User: The target is a Dabb family protein from Chloroflexota, and the binder is an antibody Fv.

Target: MYQRIVCFKFKAGTSPEVVQAHMADFRQLQDAMPYIVSYSGGLAISGDQGAPPGYDSLHYLTFSTLDDIDRYFAHDAHQRFITAHKDIWADVLVLNAEIDTV

Starting design: VH: QVQLVQSGAELKKPGSSVKVSCKASGYNFTHSTMNWVKQAPGQGLEWIGRILVGDGVTHYNQDFKDKATLTVDKSTNTAYMELSSLRSEDTAVYYCARMRLDSLHDWGQGTLVTVSS VL: DIQMTQSPSTLSASVGDRVTITCKASENIFYFLSWYQQKPGKAPKLLIYGARYRATGVPSRFSGSGSGTDFTLTISSLQPDDFATYYCGQIGVRPGTFGQGTKVEVK

This is the structural model for those sequences.
Amino acid sequence: MYQRIVCFKFKAGTSPEVVQAHMADFRQLQDAMPYIVSYSGGLAISGDQGAPPGYDSLHYLTFSTLDDIDRYFAHDAHQRFITAHKDIWADVLVLNAEIDTV
Amino acid sequence: QVQLVQSGAELKKPGSSVKVSCKASGYNFTHSTMNWVKQAPGQGLEWIGRILVGDGVTHYNQDFKDKATLTVDKSTNTAYMELSSLRSEDTAVYYCARMRLDSLHDWGQGTLVTVSS
Amino acid sequence: DIQMTQSPSTLSASVGDRVTITCKASENIFYFLSWYQQKPGKAPKLLIYGARYRATGVPSRFSGSGSGTDFTLTISSLQPDDFATYYCGQIGVRPGTFGQGTKVEVK
Repeated sequence: MYQRIVCFKFKAGTSPEVVQAHMADFRQLQDAMPYIVSYSGGLAISGDQGAPPGYDSLHYLTFSTLDDIDRYFAHDAHQRFITAHKDIWADVLVLNAEIDTV
Repeated sequence: QVQLVQSGAELKKPGSSVKVSCKASGYNFTHSTMNWVKQAPGQGLEWIGRILVGDGVTHYNQDFKDKATLTVDKSTNTAYMELSSLRSEDTAVYYCARMRLDSLHDWGQGTLVTVSS
Repeated sequence: DIQMTQSPSTLSASVGDRVTITCKASENIFYFLSWYQQKPGKAPKLLIYGARYRATGVPSRFSGSGSGTDFTLTISSLQPDDFATYYCGQIGVRPGTFGQGTKVEVK
């Protein structure tokens, strides 16, 4: 079981409507890819002690295998998402990790 | 271990076609993406396109969409690239390469295609 | 299309030198950059992915840095095995594109 975190920082001046469309489009990726086991996401809130967050949005996905992450990345729906939205991104953070089971 | 073994060198005449094979082993071929790269003599690398093996979806560099056709045979774990209407500028080494996320992790040994009159 | 521009095109160096190669993308590609090594008559070999992570088996003298549009490959102490041509590339945004290459040769 594997997890993927994607965080976005948007360019200054990006409207709330554009941010909401970005959130909705990312959420809809799971409709095209049944091998996404689970999805959750949201807009960033303040950091510890009220510090500004380093990113504006967070997306959390889980997958059964590493190959499923590769299939996700190459999938046309994900590629169209990148093409549609990359111009509003100031920064992107991606972290993939195995989920430790206890 | 991952291996990509390509077909041997080809000597072709202008106007003909060639089909280069790339046999994969050591990983789940059906869940993978195969890319193809051209390197003309003394030149750099040029991305031709890729095929998502599981669903057969292809992505082509616009410069190659009328030149190259990418296919797969899942039963033999083999990817193919066919080059049509060969011209002298198609003379190059052609590589297959397995994609992991956003990079080409594993490469075939290359296939030299020579087009001469 | 995202243009990838490498500098320098050719670099003369001696064993033990610190070598730095730069790659500039025409658009922001964040961390989605790879570095490849190619020796004459051989296939390219992945060195660095995600701008900064070494591929399996790549010696620690190779490091990558940068994000956005400006990226650097550094060889901290050049070894005889490191005389080769180096390419940066991105395949995350279609079409995939590569830099023109940097040949590292014996001084």

How does this design sit on the target?

Reply: All structures and binding effects here come from computation, not experiment. H: and L: mark the binder's heavy and light chains, unprefixed residues are the target's, and numbering is sequential along each chain.

The heavy chain covers a mostly helical stretch. H:Arg100 forms salt bridges with Asp67 and Asp70, H:Met99 and H:Asp102 rest on Phe73, and H:Leu52 lies against Ala74. In the light chain, L:Glu27 pairs with Lys86, while L:Phe30 and L:Phe32 cover Trp89 and the strand after it.

User: Does H:Leu101→Tyr hurt or help binding?

Reply: It is predicted to hurt badly, so the starting design stays. This CDR-H3 leucine touches Ile69 and hydrogen-bonds to Asp70 through its backbone. With tyrosine, the binder has no reliable placement on the target. The ring may be too bulky, but there are no new contacts to check that against.

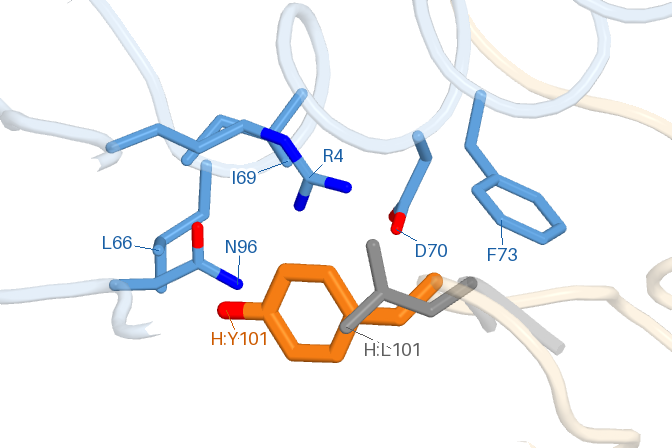
H:Leu101→Tyr near Ile69, Asp70 and Phe73, with the old side chain gray, the new one orange and target residues blue. Dashes in these pictures mark polar contacts in a single prediction; the discussion ignores those that don't recur across predictions.

User: Is H:Leu52→Phe/H:Asp102→Gln/L:Gly92→Leu likely to hurt the interaction?

Reply: Yes, the predicted loss is large, and the candidate is dropped. Beforehand, H:Leu52 meets Ala74, H:Asp102 meets Phe73, and L:Gly92 grazes Phe73, Gln79 and Ile82. All three side chains grow, so crowding is plausible, but the resulting complex is too uncertain to blame any one mutation.

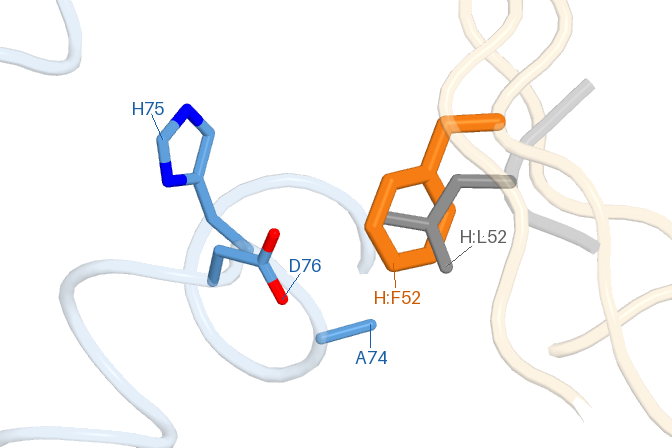
H:Leu52→Phe beside the target's Ala74, His75 and Asp76.

User: Does H:Met99→Phe hold the target more firmly than the best design so far?

Reply: No, about as firmly in the prediction, so methionine stays. The ring in CDR-H3 keeps the Phe73 contact and reaches Asp70. Nearby, H:Arg100 and H:Leu101 pick up Leu66, while H:Leu101 loses Ile69. These shifts may cancel out.

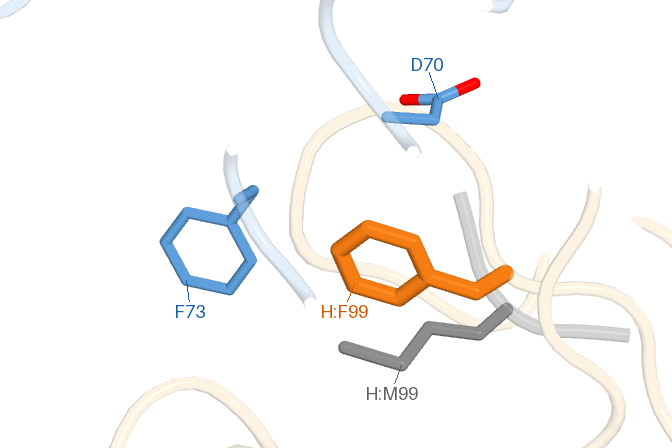
H:Met99→Phe with the target's Asp70 and Phe73.

User: Quick check on L:Phe30→Tyr: gain, loss or wash?

Reply: A large predicted loss, so phenylalanine stays. Its ring in CDR-L1 lies against Trp89, Asp91 and Val92, whereas the tyrosine candidate finds no dependable binding position. Only a hydroxyl is added, which suggests this patch has little room or tolerance for a polar group.

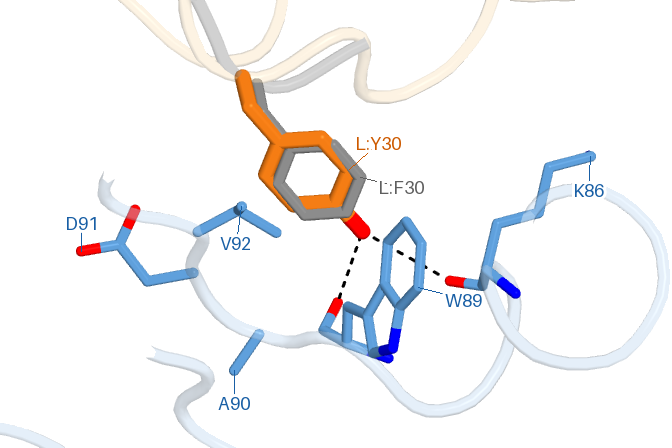
L:Phe30→Tyr by the target's Trp89, Asp91 and Val92.

User: What does H:Gly54→Asp do to affinity?

Reply: It raises predicted affinity and is carried forward. The glycine in CDR-H2 has no lasting contact with the target, while aspartate forms a salt bridge with Arg71. The gain probably comes from pairing opposite charges without giving up an existing contact.

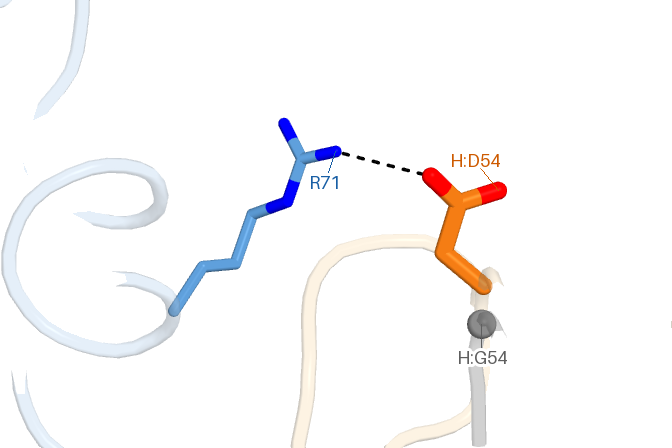
H:Gly54→Asp and the target's Arg71.

User: Does H:His31→Tyr/H:Arg100→His/L:Gly92→Gln improve complementarity?

Reply: No, modelled binding worsens, and none is kept. H:Tyr31 touches Arg71 as histidine does, and L:Gln92 makes fuller contact with Phe73 and Ile82. However, H:His100 trades the salt bridges to Asp67 and Asp70 for a hydrogen bond to Asp70, and L:Arg94 loses its bridge to Asp76. Lost charge pairing is a likely cause, though no mutation is isolated.

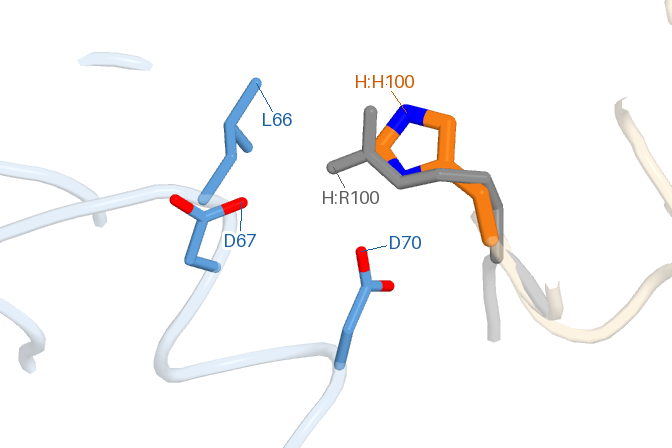
H:Arg100→His near the target's Leu66, Asp67 and Asp70.

User: Say whether H:Asn28→Leu/L:Tyr31→Asn/L:Arg94→Gly hurts or helps.

Reply: It hurts predicted binding and is set aside. H:Leu28 skims Asp67 just as asparagine does, and L:Asn31 loses tyrosine's faint contact with Asp91 and Val92. L:Gly94 gives up the Asp76 salt bridge and only brushes Gln79. New contacts from H:His31 to Asp67 and H:Leu52 to His75 apparently fail to compensate. Glycine might also loosen CDR-L3, but the effects cannot be separated.

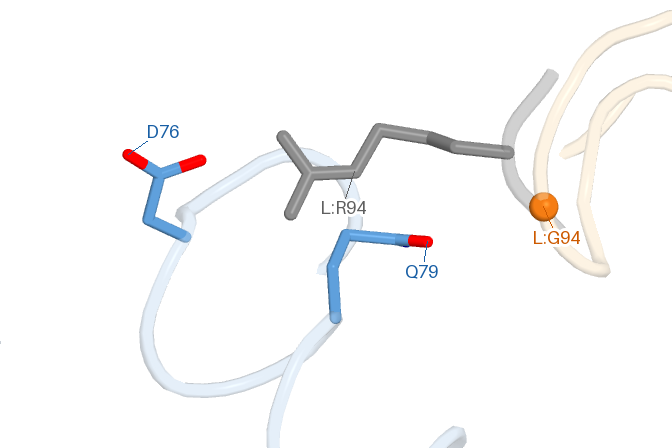
L:Arg94→Gly with the target's Asp76 and Gln79.

User: Is L:Val93→Thr likely to hurt the interaction?

Reply: No, it is expected to stay about the same, and valine remains. This CDR-L3 valine rests against Lys86. Threonine, similar in shape but more polar, hardly reaches it, suggesting that the contact contributes little.

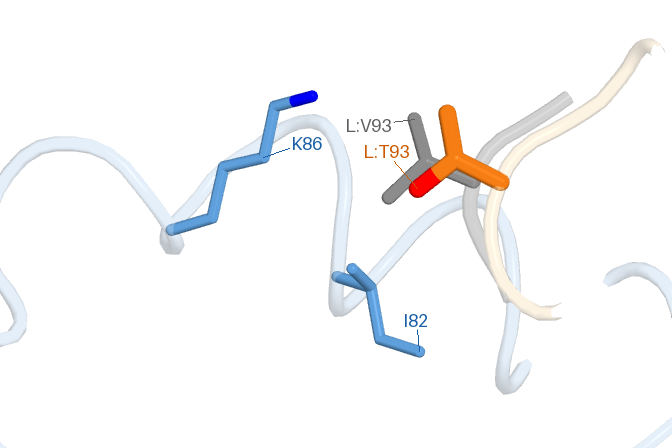
L:Val93→Thr beside the target's Ile82 and Lys86.

User: With H:Asp54 in place, does H:Leu101→Tyr leave the target bound more firmly?

Reply: No, less firmly by prediction, so leucine stays. In the best design so far, leucine contributes a backbone hydrogen bond to Asp70. Tyrosine keeps it and adds contact with Ile69, so the contacts don't explain the loss. Both attempts are consistent with the ring fitting poorly here.

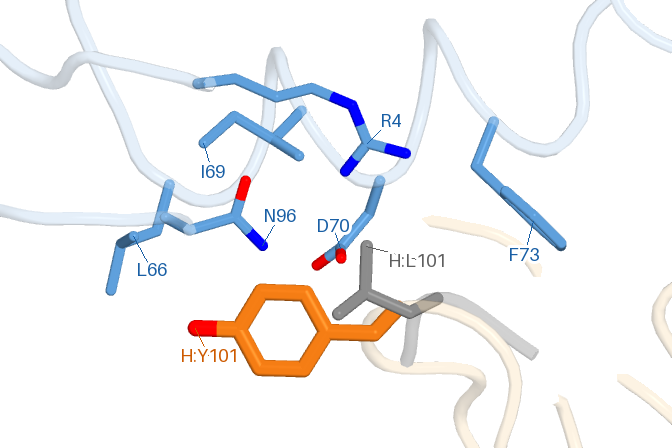
H:Leu101→Tyr among the target's Leu66, Ile69, Asp70 and Phe73.

User: H:His59→Asn: gain, loss or wash?

Reply: A computed wash, and histidine stays. From CDR-H2 it touches and hydrogen-bonds to Asp76, whereas the smaller asparagine only grazes Ala74 and Asp76. Gains elsewhere may offset that: H:Arg100 meets Leu66, L:Arg94 meets Gln79, and the L:Gly92 backbone hydrogen-bonds to Gln79.

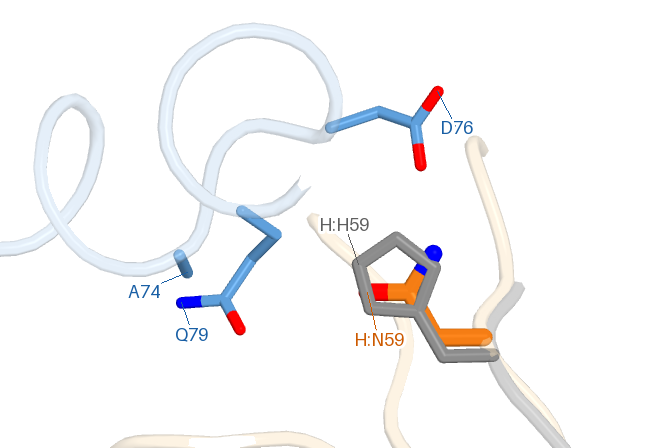
H:His59→Asn near the target's Ala74, Asp76 and Gln79.

User: How does H:Thr33→Val affect affinity?

Reply: It raises computed affinity and joins H:Asp54 in the best design so far. Either residue at this CDR-H1 position sits against Ala74, but valine replaces a hydroxyl with a methyl, which probably suits the nonpolar alanine better. Elsewhere, H:Met99 gains contact with Asp70, H:Arg100 with Leu66 and L:Arg94 with Gln79, while L:Val93 loses Lys86.

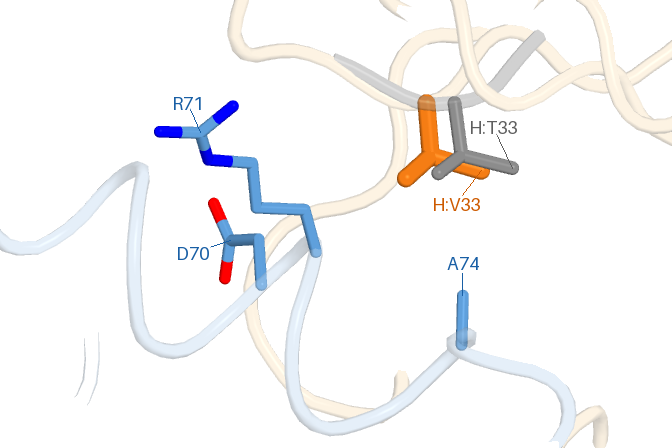
H:Thr33→Val with the target's Asp70, Arg71 and Ala74.

User: Does L:Arg94→Asn improve the fit at the interface?

Reply: No, predicted binding is essentially unchanged, so arginine stays. Its salt bridge to Asp76 and packing against Gln79 give way to a hydrogen bond from the asparagine's backbone to Gln79. The bridge therefore looks replaceable, and its loss alone may not explain the earlier setbacks.

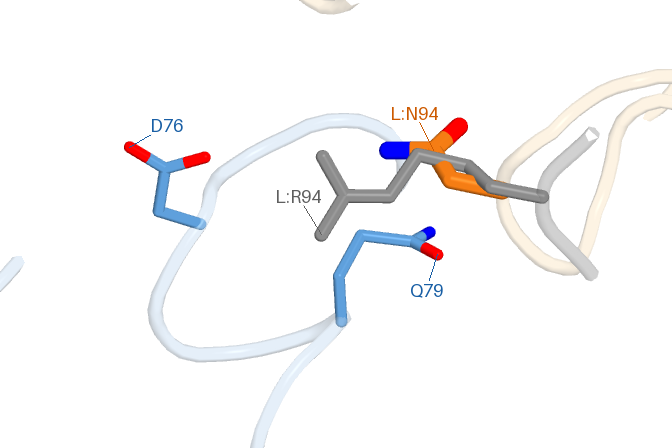
L:Arg94→Asn beside the target's Asp76 and Gln79.

User: Does H:Arg98→Glu help or hurt?

Reply: It hurts in the prediction and is dropped. This CDR-H3 arginine makes only glancing contact with Asp67, but glutamate puts a negative charge near that aspartate. H:Met99 also loses its packing against Ala74, as does H:Arg100 against Asp70. Repulsion plausibly unsettles the loop.

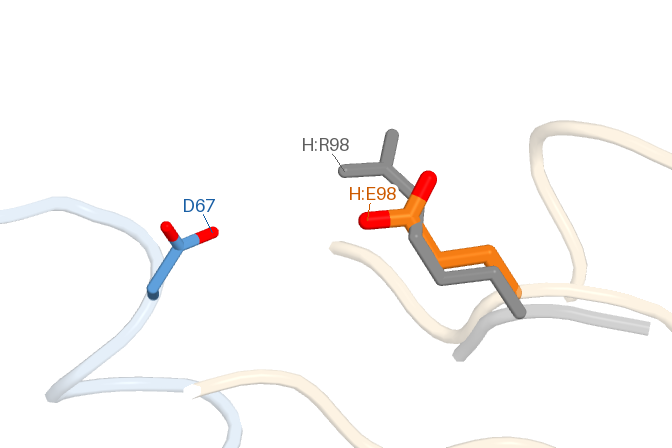
H:Arg98→Glu and the target's Asp67.

User: Is L:Phe30→Glu likely to weaken the interaction?

Reply: Yes, it is predicted to, so phenylalanine remains. Glutamate still touches Trp89 and Val92 but brings a like charge close to Asp91. L:Asn28 gains hydrogen bonding with Lys86 and L:Phe32 reaches Ile82, while CDR-H3 loses packing against Leu66 and Asp70. Together with the tyrosine result, this points to a preference for a nonpolar side chain.

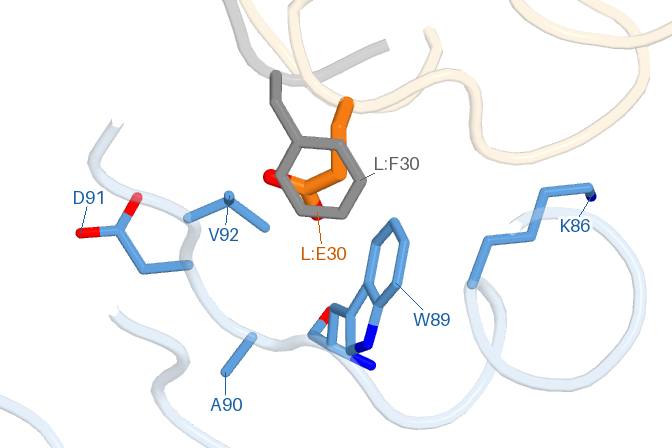
L:Phe30→Glu near the target's Lys86, Trp89, Asp91 and Val92.

User: Does H:His31→Lys/H:Met99→Phe/L:Gly92→Phe bind the target more firmly than the best design so far?

Reply: Yes, more firmly as modelled, and all three are carried forward. H:Lys31 in CDR-H1 keeps the Arg71 contact, despite their like charges, and reaches the acidic Asp67. H:Phe99 retains Asp70 and Phe73 but lets go of Ala74. L:Phe92 settles against Ile82 and Trp89, where glycine offers little. H:Arg50 also gains a hydrogen bond to the Ala74 backbone, and L:Val93 regains Lys86.

Filling that hydrophobic space is an appealing explanation, especially as H:Met99→Phe alone is neutral in the starting design. Neither of the other mutations is tested alone, though, so the credit belongs to the set.

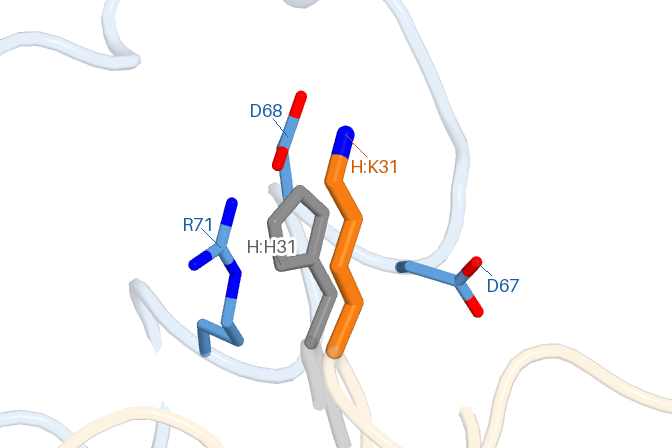
H:His31→Lys with the target's Asp67, Asp68 and Arg71.

User: H:Leu52→Phe by itself: gain, loss or wash?

Reply: A predicted wash, so leucine stays. The ring extends this CDR-H2 contact from Ala74 to Arg71 and His75, and the L:Phe92 backbone hydrogen-bonds to Gln79. Meanwhile H:Val33 swaps Ala74 for Arg71, L:Phe92 loses Trp89 and L:Arg94 loses Gln79. The trade seems even, hinting that this mutation alone doesn't account for the earlier triple's large loss.

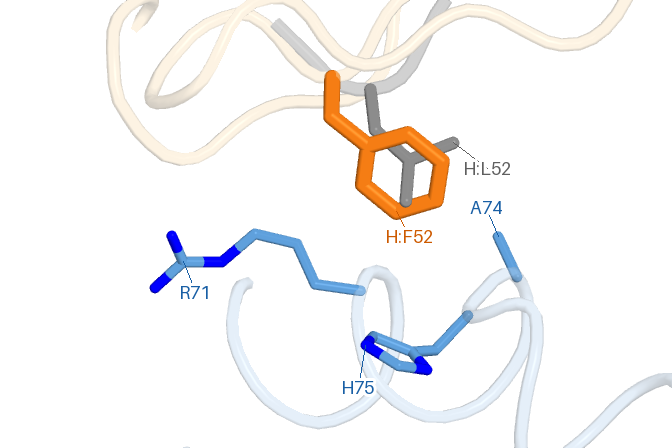
H:Leu52→Phe by the target's Arg71, Ala74 and His75.

User: What does L:Phe32→Tyr do to affinity?

Reply: Nothing meaningful: predicted affinity holds steady, and phenylalanine stays. Either ring at this CDR-L1 position touches Phe73, though tyrosine loses Val94. A hydroxyl appears far easier to accommodate here than on L:Phe30.

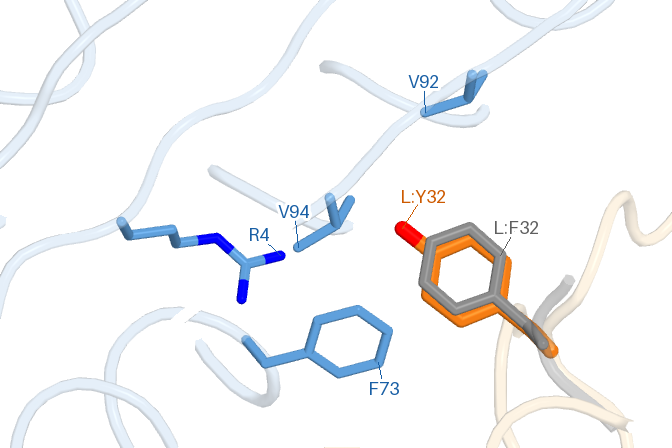
L:Phe32→Tyr near the target's Phe73, Val92 and Val94.

User: Does L:Val93→Thr improve complementarity now that L:Phe92 is beside it?

Reply: No, computed binding is about the same, so valine is retained. Its contact with Lys86 becomes a light brush against Ile82 and Lys86, and H:Arg100 loses its packing against Asp70. Again, either small branched residue seems acceptable.

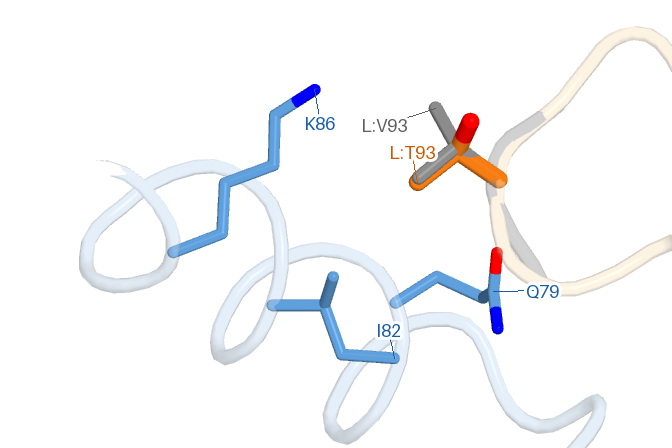
L:Val93→Thr with the target's Gln79, Ile82 and Lys86.

User: Which design is best overall?

Reply: The one carrying H:His31→Lys/H:Thr33→Val/H:Gly54→Asp/H:Met99→Phe/L:Gly92→Phe. It is predicted to bind far better than the starting design, with a confidently modelled interface.

Final design: VH: QVQLVQSGAELKKPGSSVKVSCKASGYNFTKSVMNWVKQAPGQGLEWIGRILVDDGVTHYNQDFKDKATLTVDKSTNTAYMELSSLRSEDTAVYYCARFRLDSLHDWGQGTLVTVSS VL: DIQMTQSPSTLSASVGDRVTITCKASENIFYFLSWYQQKPGKAPKLLIYGARYRATGVPSRFSGSGSGTDFTLTISSLQPDDFATYYCGQIFVRPGTFGQGTKVEVK

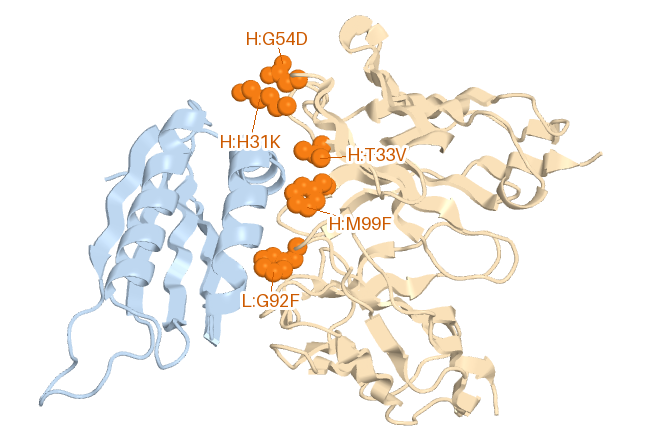
The whole final complex, with the target pale blue, the binder pale orange and side chains that differ from the start as orange spheres.

User: What does this target want from a binder?

Reply: The predictions favor matched charges along the helices: H:Arg100 facing Asp67 and Asp70, and an acid at H:54 facing Arg71. L:Glu27 also pairs with Lys86, though its contribution is untested. They favor nonpolar side chains on nonpolar surfaces too, with valine at H:33 against Ala74 and phenylalanine at L:30 against Trp89 and Val92. Leucine is preferred to tyrosine at H:101, whose backbone bonds to Asp70. H:Lys31, H:Phe99 and L:Phe92 are favored as a group, placing a positive charge by Asp67 and rings on Phe73, Ile82 and Trp89.

The single mutations tried at H:52, H:59, L:32, L:93 and L:94 make little predicted difference, even when contacts change. What the predictions warn against is tyrosine at H:101, polar groups at L:30, and glutamate beside the target's aspartates, whether at H:98 near Asp67 or at L:30 near Asp91.